Reshaping a nanobody against the RelE toxin of Neorhizobium alkalisoli

The surface covered by our nanobody was a patch of largely hydrophobic strands, bordered by loops and a helix near the start of the chain. It belonged to RelE, the toxin of the RelEB toxin-antitoxin system of Neorhizobium alkalisoli. Every structure and effect here came from a computer prediction of the interface, and none was measured.

The target sequence: MQTVIQTSVFLAQSKRCGLSDDEIQEIVAVIAADPEGGALMAGTGGARKLRHAREGQGKSGGYRTIHYFGGGDIPVFALAIYGKNEKGNLSKS

The starting nanobody: QVQLQESGGGLVQAGGSLRLSCAASGSTFIDNLYGWYRQAPGKEREFVAGIYNPINTFYADSVKGRFTISRDNDTVYLQMNSLKPEDTAVYYCAARVVSGEGPPYVAAYWGQGTQVTVSS

Co-folded model of the target and the binder:
């Protein structure tokens, strides 16, 4: 399990998605447990896209994260998080 | 696109010090992950030190307490103290940039490398 650093972009996007602290911690724990998980994004030197289900809300689709894994000695970076087609849900509050 | 140029390598006796510099040009990204890597003959390139933002620094165990990474604007430094012969390698600067606008995008850039040789 590796350290995960949450970037400023990731933090801002998490708030826009309306995620609770507990939900963010669960997402970060999934990334930390399997840094090589998800789909490798070509040309990025180790960035990966991963889907996350959102529980307790009845939503399907959930969220996607982009994280960077550059090797065992480097912290994992949570780079971005966004919901599929959920921009309207966050902007109207 | 980002271009990286290392400087400051050279020959030094064991116990000595060197300071490497990495000048980044063409960067419009302020949220960059910078790092130093090294490759000795016959070995794979290995991570040395990284910096994210002014305060997030991290190091390979083999260099902790001896090396210090820092950043001033678009110049990244590696202060190497108490050098040992096993630190002999070509040292590379790397940058990973993340677009904050539009669809997220990550790109990696590397410098040409600078030789560090530590004699006993």
């Amino acid at each position: 399990m590796q350290t995960v650093i949450q970037t400023s972009v990731f933090l801002a996007q998490s708030k826009r998605c309306g995620l609770s602290d507990d939900e963010i911690q669960e997402i970060v724990a999934v990334i930390a447990a399997d840094p090589e998980g998800g789909a490798l994004m070509a040309g990025t030197g180790g960035a990966r896209k991963l889907r996350h289900a959102r529980e307790g809300q009845g939503k399907s689709g959930g969220y996607r994260t982009i994280h960077y894994f550059g090797g065992g000695d480097i912290p994992v970076f949570a780079l971005a998080i966004y919901g599929k087609n959920e921009k309207g849900n966050l902007s109207k509050s | 696109q980002v271009q990286l140029q290392e400087s400051g390598g050279g020959l030094v006796q064991a116990g000595g010090s060197l300071r490497l510099s990495c000048a980044a040009s063409g960067s419009t990204f302020i949220d960059n992950l910078y790092g130093w890597y090294r490759q000795a003959p016959g070995k794979e390139r290995e991570f040395v030190a990284g910096i994210y933002n002014p305060i997030n620094t991290f190091y390979a165990d083999s260099v902790k307490g001896r090396f210090t990474i820092s950043r001033d604007n678009d110049t990244v430094y590696l202060q190497m103290n108490s050098l040992k012969p096993e630190d002999t390698a070509v040292y590379y600067c790397a940058a990973r940039v993340v677009s904050g606008e539009g669809p997220p995008y990550v790109a990696a850039y590397w410098g040409q490398g600078t030789q560090v040789t530590v004699s006993s």

Residues were numbered sequentially along each chain, with no antibody numbering scheme. Every edit was made in the nanobody, and each mutant was compared with its parent, the best design up to that point.

Mutant 1. We began in CDR3, with G102->N and P104->A. G102 had no lasting contact with the target, while P104 rested against the target's I66. The pair appeared detrimental to predicted binding, and the parent stayed. The mutant could not be placed on the target with confidence. Proline both stiffens a loop and offers a nonpolar ring, so losing it may have mattered, although the edits were not tested separately.

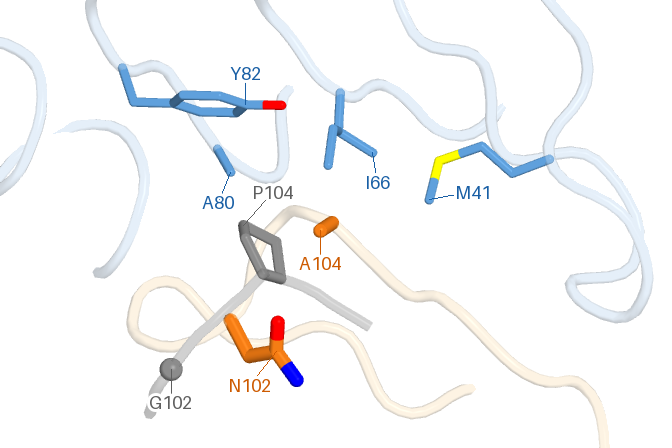
P104->A and G102->N, laid onto the parent's pose near the target's M41, I66, A80 and Y82, with old side chains gray, new ones orange and target residues blue. The close-ups each come from a single predicted structure, whose polar contacts are dashed; a bond that most other predictions lack is treated as absent in the text.

Mutant 2. Next came D31->S in CDR1, Y52->L in CDR2 and A108->L in CDR3. D31 hydrogen-bonded to the target's S8, and A108 grazed its G43 and T44. Y52 lay against the target's I5, T7 and F77 and hydrogen-bonded to the backbone of S8. The computed result was weaker binding, so we kept the parent. No reliable pose emerged. Serine is shorter than aspartate and leucine has no hydroxyl, so the hold on S8 may have suffered.

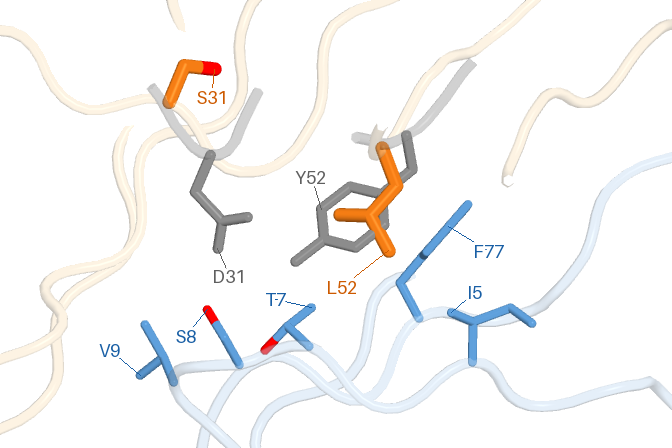
Y52->L and D31->S beside the target's I5, T7, S8, V9 and F77.

Mutant 3. This one combined L33->P in CDR1 with V98->T in CDR3. L33 sat against the target's Y68 and F77, and V98 against its L79. The combination was likely a large setback, and the parent remained. The mutant's position on the target was uncertain. Threonine keeps roughly the shape of valine, whereas proline constrains the backbone and removes its amide hydrogen, which made proline the stronger suspect.

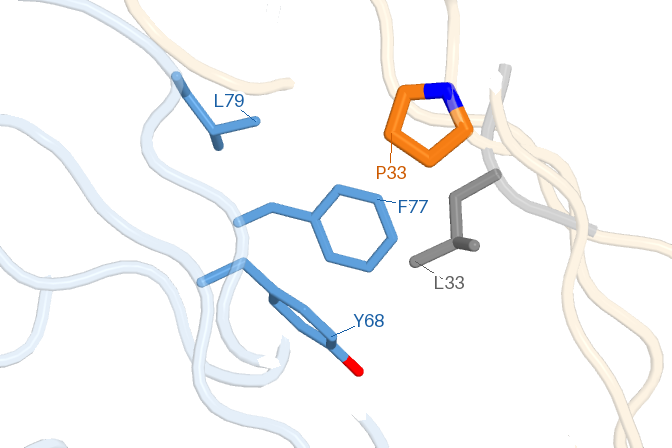
L33->P near the target's Y68, F77 and L79.

Mutant 4. R96->L, G100->E and G102->N all fell in CDR3. R96 lay against the target's Y68 and hydrogen-bonded to it, G100 brushed its V9, and G102 had no regular partner. Predicted engagement of the target intensified greatly, and this mutant became the parent, with all three edits. L96 kept the packing with Y68 without the hydrogen bond, E100 settled against V9, and N102 skimmed the target's Y82, G83 and E86. The pose also shifted, bringing the nanobody's D31 against S8, P103 against Y82 and V106 against M41. Leucine may have suited these nonpolar surroundings better than a charged arginine, but no single edit could take the credit.

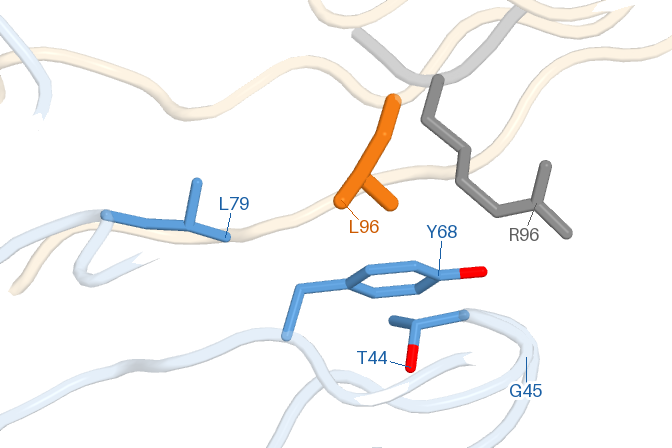
R96->L among the target's T44, G45, Y68 and L79.

Mutant 5. In CDR2 we had N53->G and N56->Y. N53 made no consistent contact, and N56 leaned on the target's I5. The edits appeared inconsequential for predicted binding and were not carried forward. G53 remained out of contact, while Y56 reached the target's P75 and F77 as well as I5. So a broader contact did not necessarily make a better design, and the contacts did not explain why.

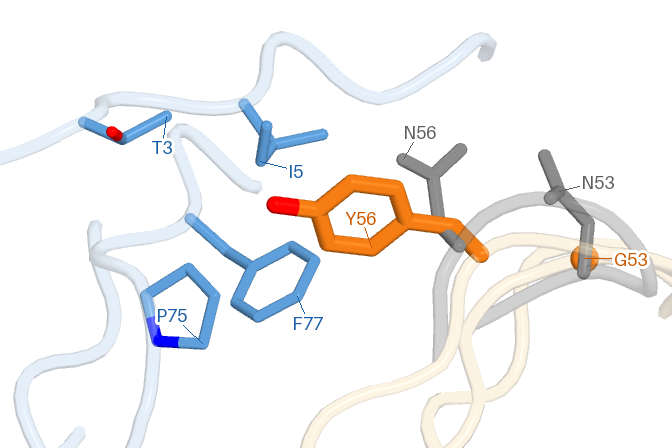
N56->Y and N53->G near the target's T3, I5, P75 and F77.

Mutant 6. Here N32->D in CDR1 joined N102->D and P104->S in CDR3. N32 had no settled partner, N102 lightly touched the target's Y82, G83 and E86, and P104 nestled against its I66, A80 and Y82. Binding was computed to be much weaker, and the parent stood. Neither aspartate held a contact, and S104 only grazed the target's M41, I66 and Y82. A small polar serine was probably a poor substitute for proline on this hydrophobic patch, though the added charges could have contributed.

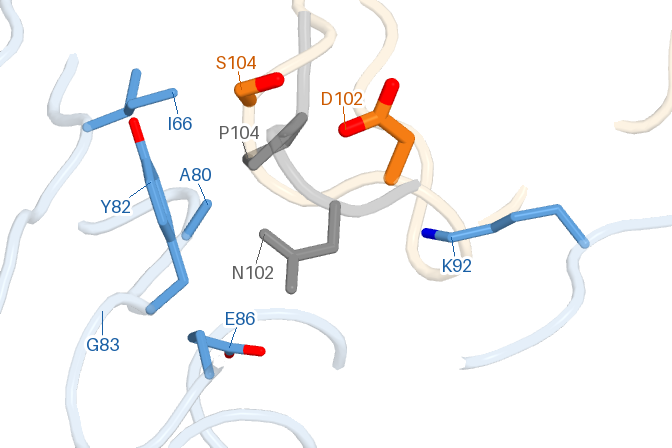
P104->S and N102->D with the target's I66, A80, Y82, G83, E86 and K92.

Mutant 7. P104->S returned, now with D31->G. In the parent, P104 met the target's I66, A80 and Y82. D31 fitted against the target's T7, S8 and V9, hydrogen-bonding to T7 and S8 and to the backbone of S8 and V9. This was likely a major setback, so the parent stayed. G31 made no lasting contact, and S104 retained only Y82. The pose moved, parting the nanobody's F47 from the target's D73, and its V106 from T44. Aspartate is well suited to accepting hydrogen bonds from backbone amides at the start of a helix, and glycine has no side chain for that job. Either edit could have accounted for the loss.

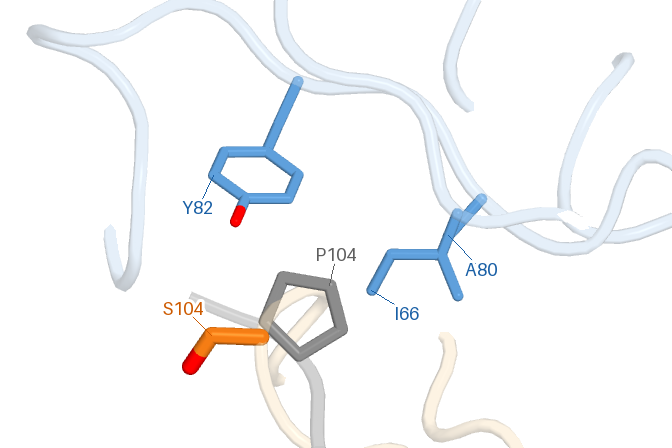
P104->S beside the target's I66, A80 and Y82.

Mutant 8. The edits were Y52->F and L96->W. Y52 covered the target's I5, T7 and F77 and bonded to the S8 backbone, while L96 rested on the target's Y68. Modelled engagement waned sharply, and we retained the parent. The prediction gave no dependable arrangement of the complex. Phenylalanine lacks the hydroxyl that presumably reached S8, and tryptophan may have been too bulky beside Y68.

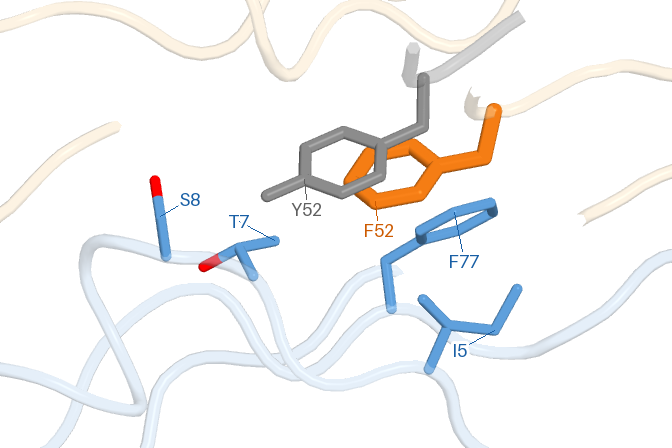
Y52->F next to the target's I5, T7, S8 and F77.

Mutant 9. L33->I and Y34->M were neighbors in CDR1. L33 touched the target's F77, and Y34 had no stable contact. The pair appeared to make little difference to predicted binding, leaving the parent in place. I33 still met F77, and M34 stayed clear of the target. Exchanging one aliphatic side chain for another of the same size seemed to be tolerated against that ring.

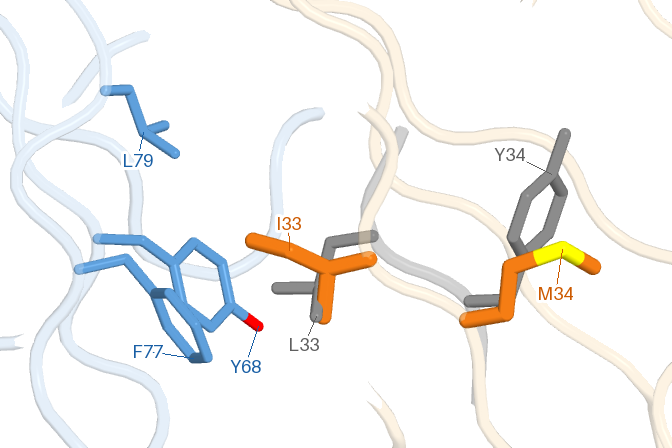
L33->I and Y34->M near the target's Y68, F77 and L79.

Mutant 10. We then had L33->F, together with F58->Q in CDR2. L33 abutted the target's F77, and F58 spread across its I74, P75 and F77. The calculation gave far weaker binding, and neither edit was kept. The mutant found no convincing pose. Both edits bore on F77: a ring at position 33 may have crowded it, while polar glutamine at 58 would have covered that hydrophobic area poorly.

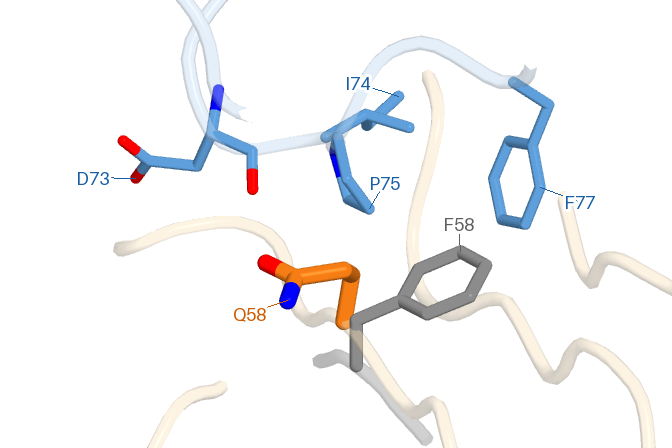
F58->Q beside the target's D73, I74, P75 and F77.

Mutant 11. L33->E came with N102->R. L33 lay against the target's F77, and N102 brushed its Y82, G83 and E86. The pair was likely a severe setback, and the parent was retained. We had no trustworthy pose from which to read contacts. Burying a carboxylate against phenylalanine is usually costly, which offered one explanation, though the long arginine could also have interfered.

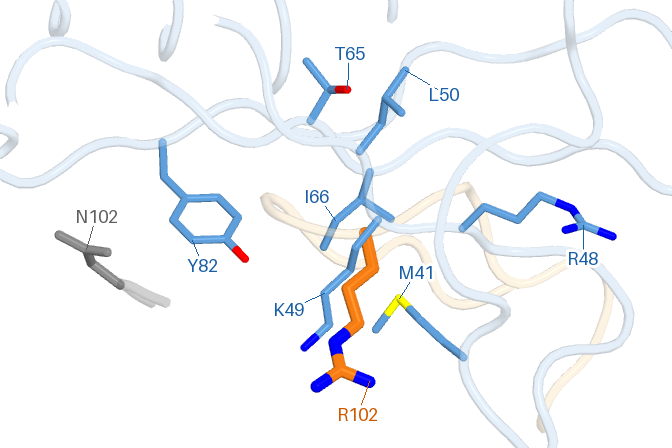
N102->R, laid onto the parent's pose, near the target's M41, R48, K49, I66 and Y82.

Mutant 12. This mutant paired L33->V with V98->T. L33 contacted the target's F77, and V98 its L79. Predicted engagement strengthened, and both edits passed into a new parent. V33 and T98 kept those same partners. The nanobody's L96 and V106 now reached L79 as well, although V106 left M41. The gain may have come from closer packing around L79, but it could not be assigned to either edit. Threonine's presence here also strengthened the case against proline in mutant 3.

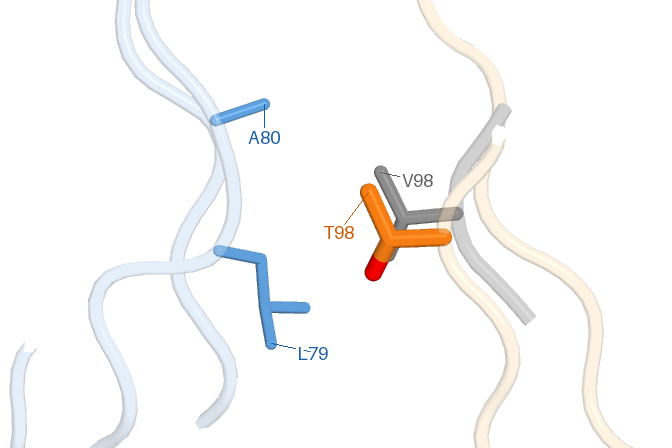
V98->T beside the target's L79 and A80.

Mutant 13. V33->L restored the original leucine, alongside N102->D. V33 touched the target's F77, and in this parent N102 hydrogen-bonded to the target's E86. The edits appeared neutral for predicted binding, so the parent stayed. L33 met both Y68 and F77, D102 had no persistent contact, and the nanobody's L96 lost touch with L79. Aspartate would be expected to repel E86, but that hydrogen bond was apparently dispensable, unless the leucine made up for it.

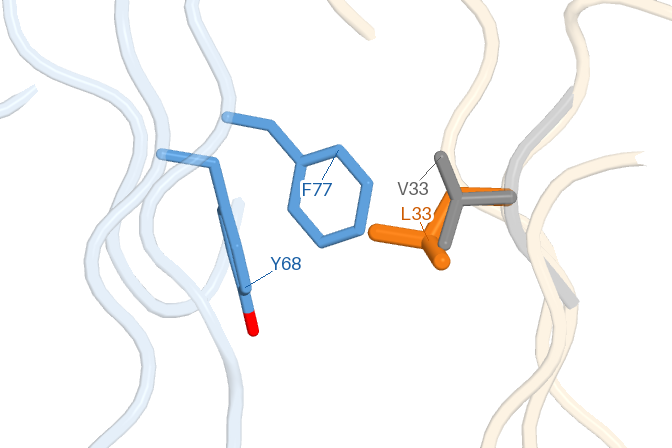
V33->L with the target's Y68 and F77.

Mutant 14. Back in CDR3, the edits were L96->V, N102->V and V106->L. L96 lay against the target's Y68 and L79, N102 bonded to its E86, and V106 sat among its T44, A47, I66 and L79. Computed binding was much weaker, and we kept the parent. The complex could not be modelled with confidence. All the new side chains were hydrophobic, so fit may have been the problem, with valine too short at 96 or leucine too large at 106.

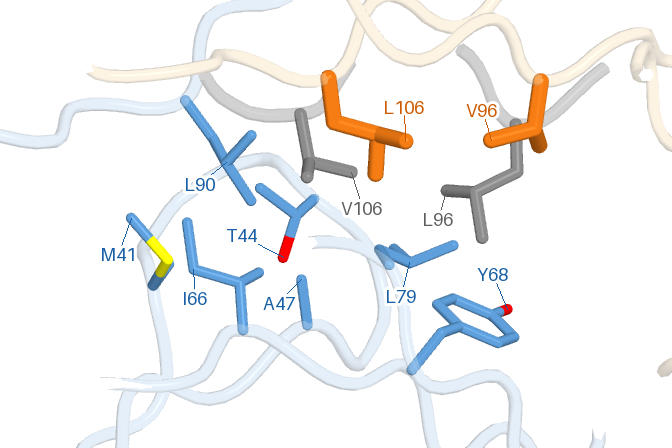
V106->L and L96->V among the target's M41, T44, A47, I66, Y68 and L79.

Mutant 15. Y52->F came up again, this time with P103->A in CDR3. Y52 touched the target's T7 and F77 and bonded to the S8 backbone, while P103 rested on the target's Y82. This was likely a large step backward, and the parent remained. No credible pose was found. A second loss involving phenylalanine at 52 pointed toward the hydroxyl, although removing a proline from against an aromatic ring could also have been costly.

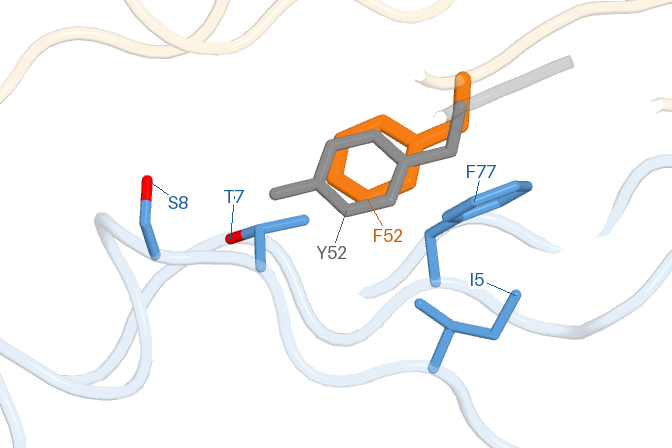
Y52->F facing the target's I5, T7, S8 and F77.

Mutant 16. V33->I was combined with Y105->D in CDR3. V33 sat against the target's F77, and Y105 had no regular contact. Engagement was predicted to intensify, and the mutant took over as parent with both edits. I33 stayed on F77, D105 just reached the target's M41, and the nanobody's L96 came away from L79. These small changes did not explain the gain, and they cautioned against making too much of the L96 contact with L79.

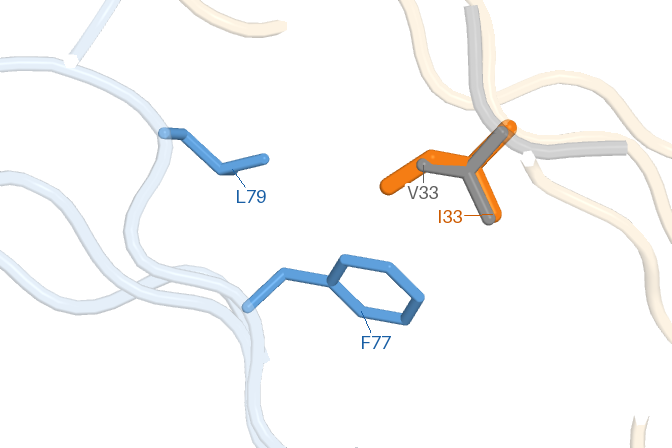
V33->I near the target's F77 and L79.

Mutant 17. The same positions received I33->R and D105->I. I33 rested on the target's F77, and D105 skimmed its M41. The edits appeared detrimental to predicted binding and were dropped. R33 lay along Y68 and F77, while I105 made no lasting contact. The nanobody's L96 and P104 picked up L79 and I66, respectively, but D31 lost its hydrogen bond to T7, and V106 left A47. A long, charged arginine may have fitted poorly against the aromatic rings, though the loss of D105 could have mattered too.

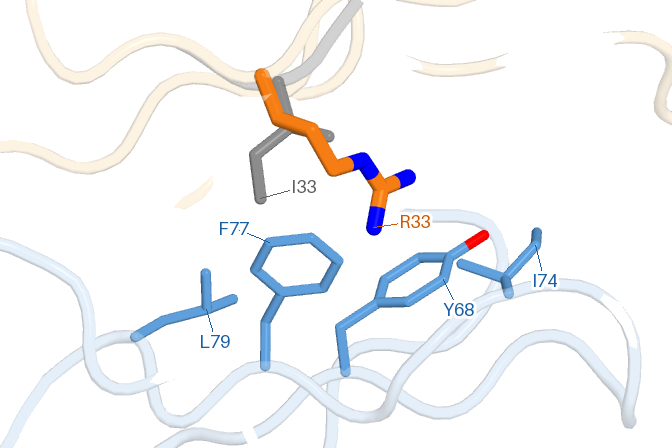
I33->R among the target's Y68, I74, F77 and L79.

Mutant 18. Y52->M and F58->Y both lay in CDR2. Y52 contacted the target's I5, T7 and F77 and bonded to the S8 backbone, while F58 covered the target's I74, P75 and F77. The computed outcome was far weaker binding, and the parent held. M52 preserved the packing but lost the hydrogen bond, and Y58 exchanged I74 for I5. The nanobody's L96 gained L79, but F47 left D73, and D31 lost its bonds to T7 and the S8 backbone. As with the other replacements of Y52, the missing hydroxyl was a plausible cause, though never an isolated one.

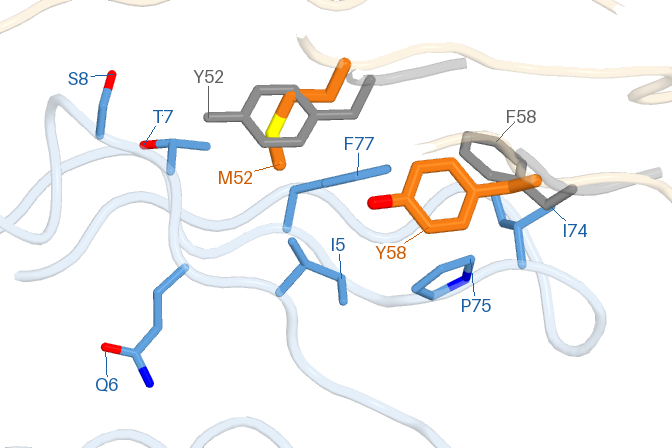
Y52->M and F58->Y with the target's I5, T7, S8, I74, P75 and F77.

The best design overall was mutant 16. Relative to the start it carried L33->I, R96->L, V98->T, G100->E, G102->N and Y105->D. It was predicted to bind far better, with a confidently modelled interface.

Its sequence: QVQLQESGGGLVQAGGSLRLSCAASGSTFIDNIYGWYRQAPGKEREFVAGIYNPINTFYADSVKGRFTISRDNDTVYLQMNSLKPEDTAVYYCAALVTSEENPPDVAAYWGQGTQVTVSS

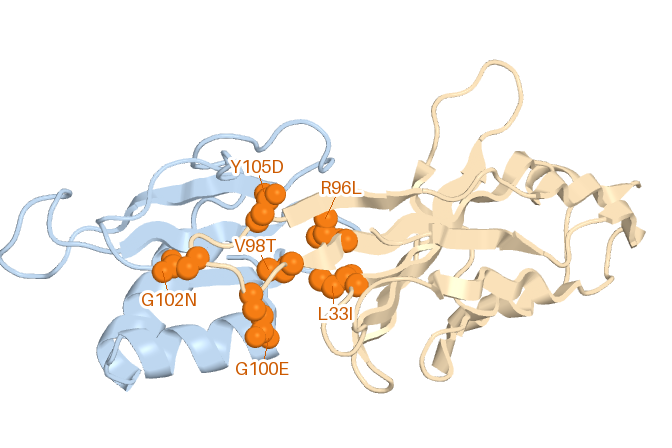
The whole final complex, with the target in pale blue, the nanobody in pale orange and the side chains that differ from the start as orange spheres.

So what did this target want from a binder? Because edits always came in groups, each preference was an inference. At the start of the target's helix, the predictions favored hydrogen bonding, with the nanobody's D31 engaging T7, S8 and V9, and its Y52 reaching the S8 backbone. Every mutant that replaced either residue fared worse.

Around the target's F77, they favored a medium-sized aliphatic side chain at nanobody position 33, whether isoleucine, valine or leucine. They also favored keeping F58 over the target's I74, P75 and F77, with the framework's F47 alongside on D73 and I74. In CDR3, they favored a close, mostly nonpolar fit: L96 on the target's Y68, T98 on L79, P103 and P104 on Y82, and V106 among M41, A47, I66 and L79. Nanobody positions 100, 102 and 105 accommodated polar or acidic residues, with E100 lying against the target's V9.

The predictions argued against proline, an aromatic ring or a charge at position 33, against resizing L96 or V106, and against removing either CDR3 proline. Above all, they favored preserving the hydrogen bonds around the target's S8 while matching side-chain size to the hydrophobic surface beside it.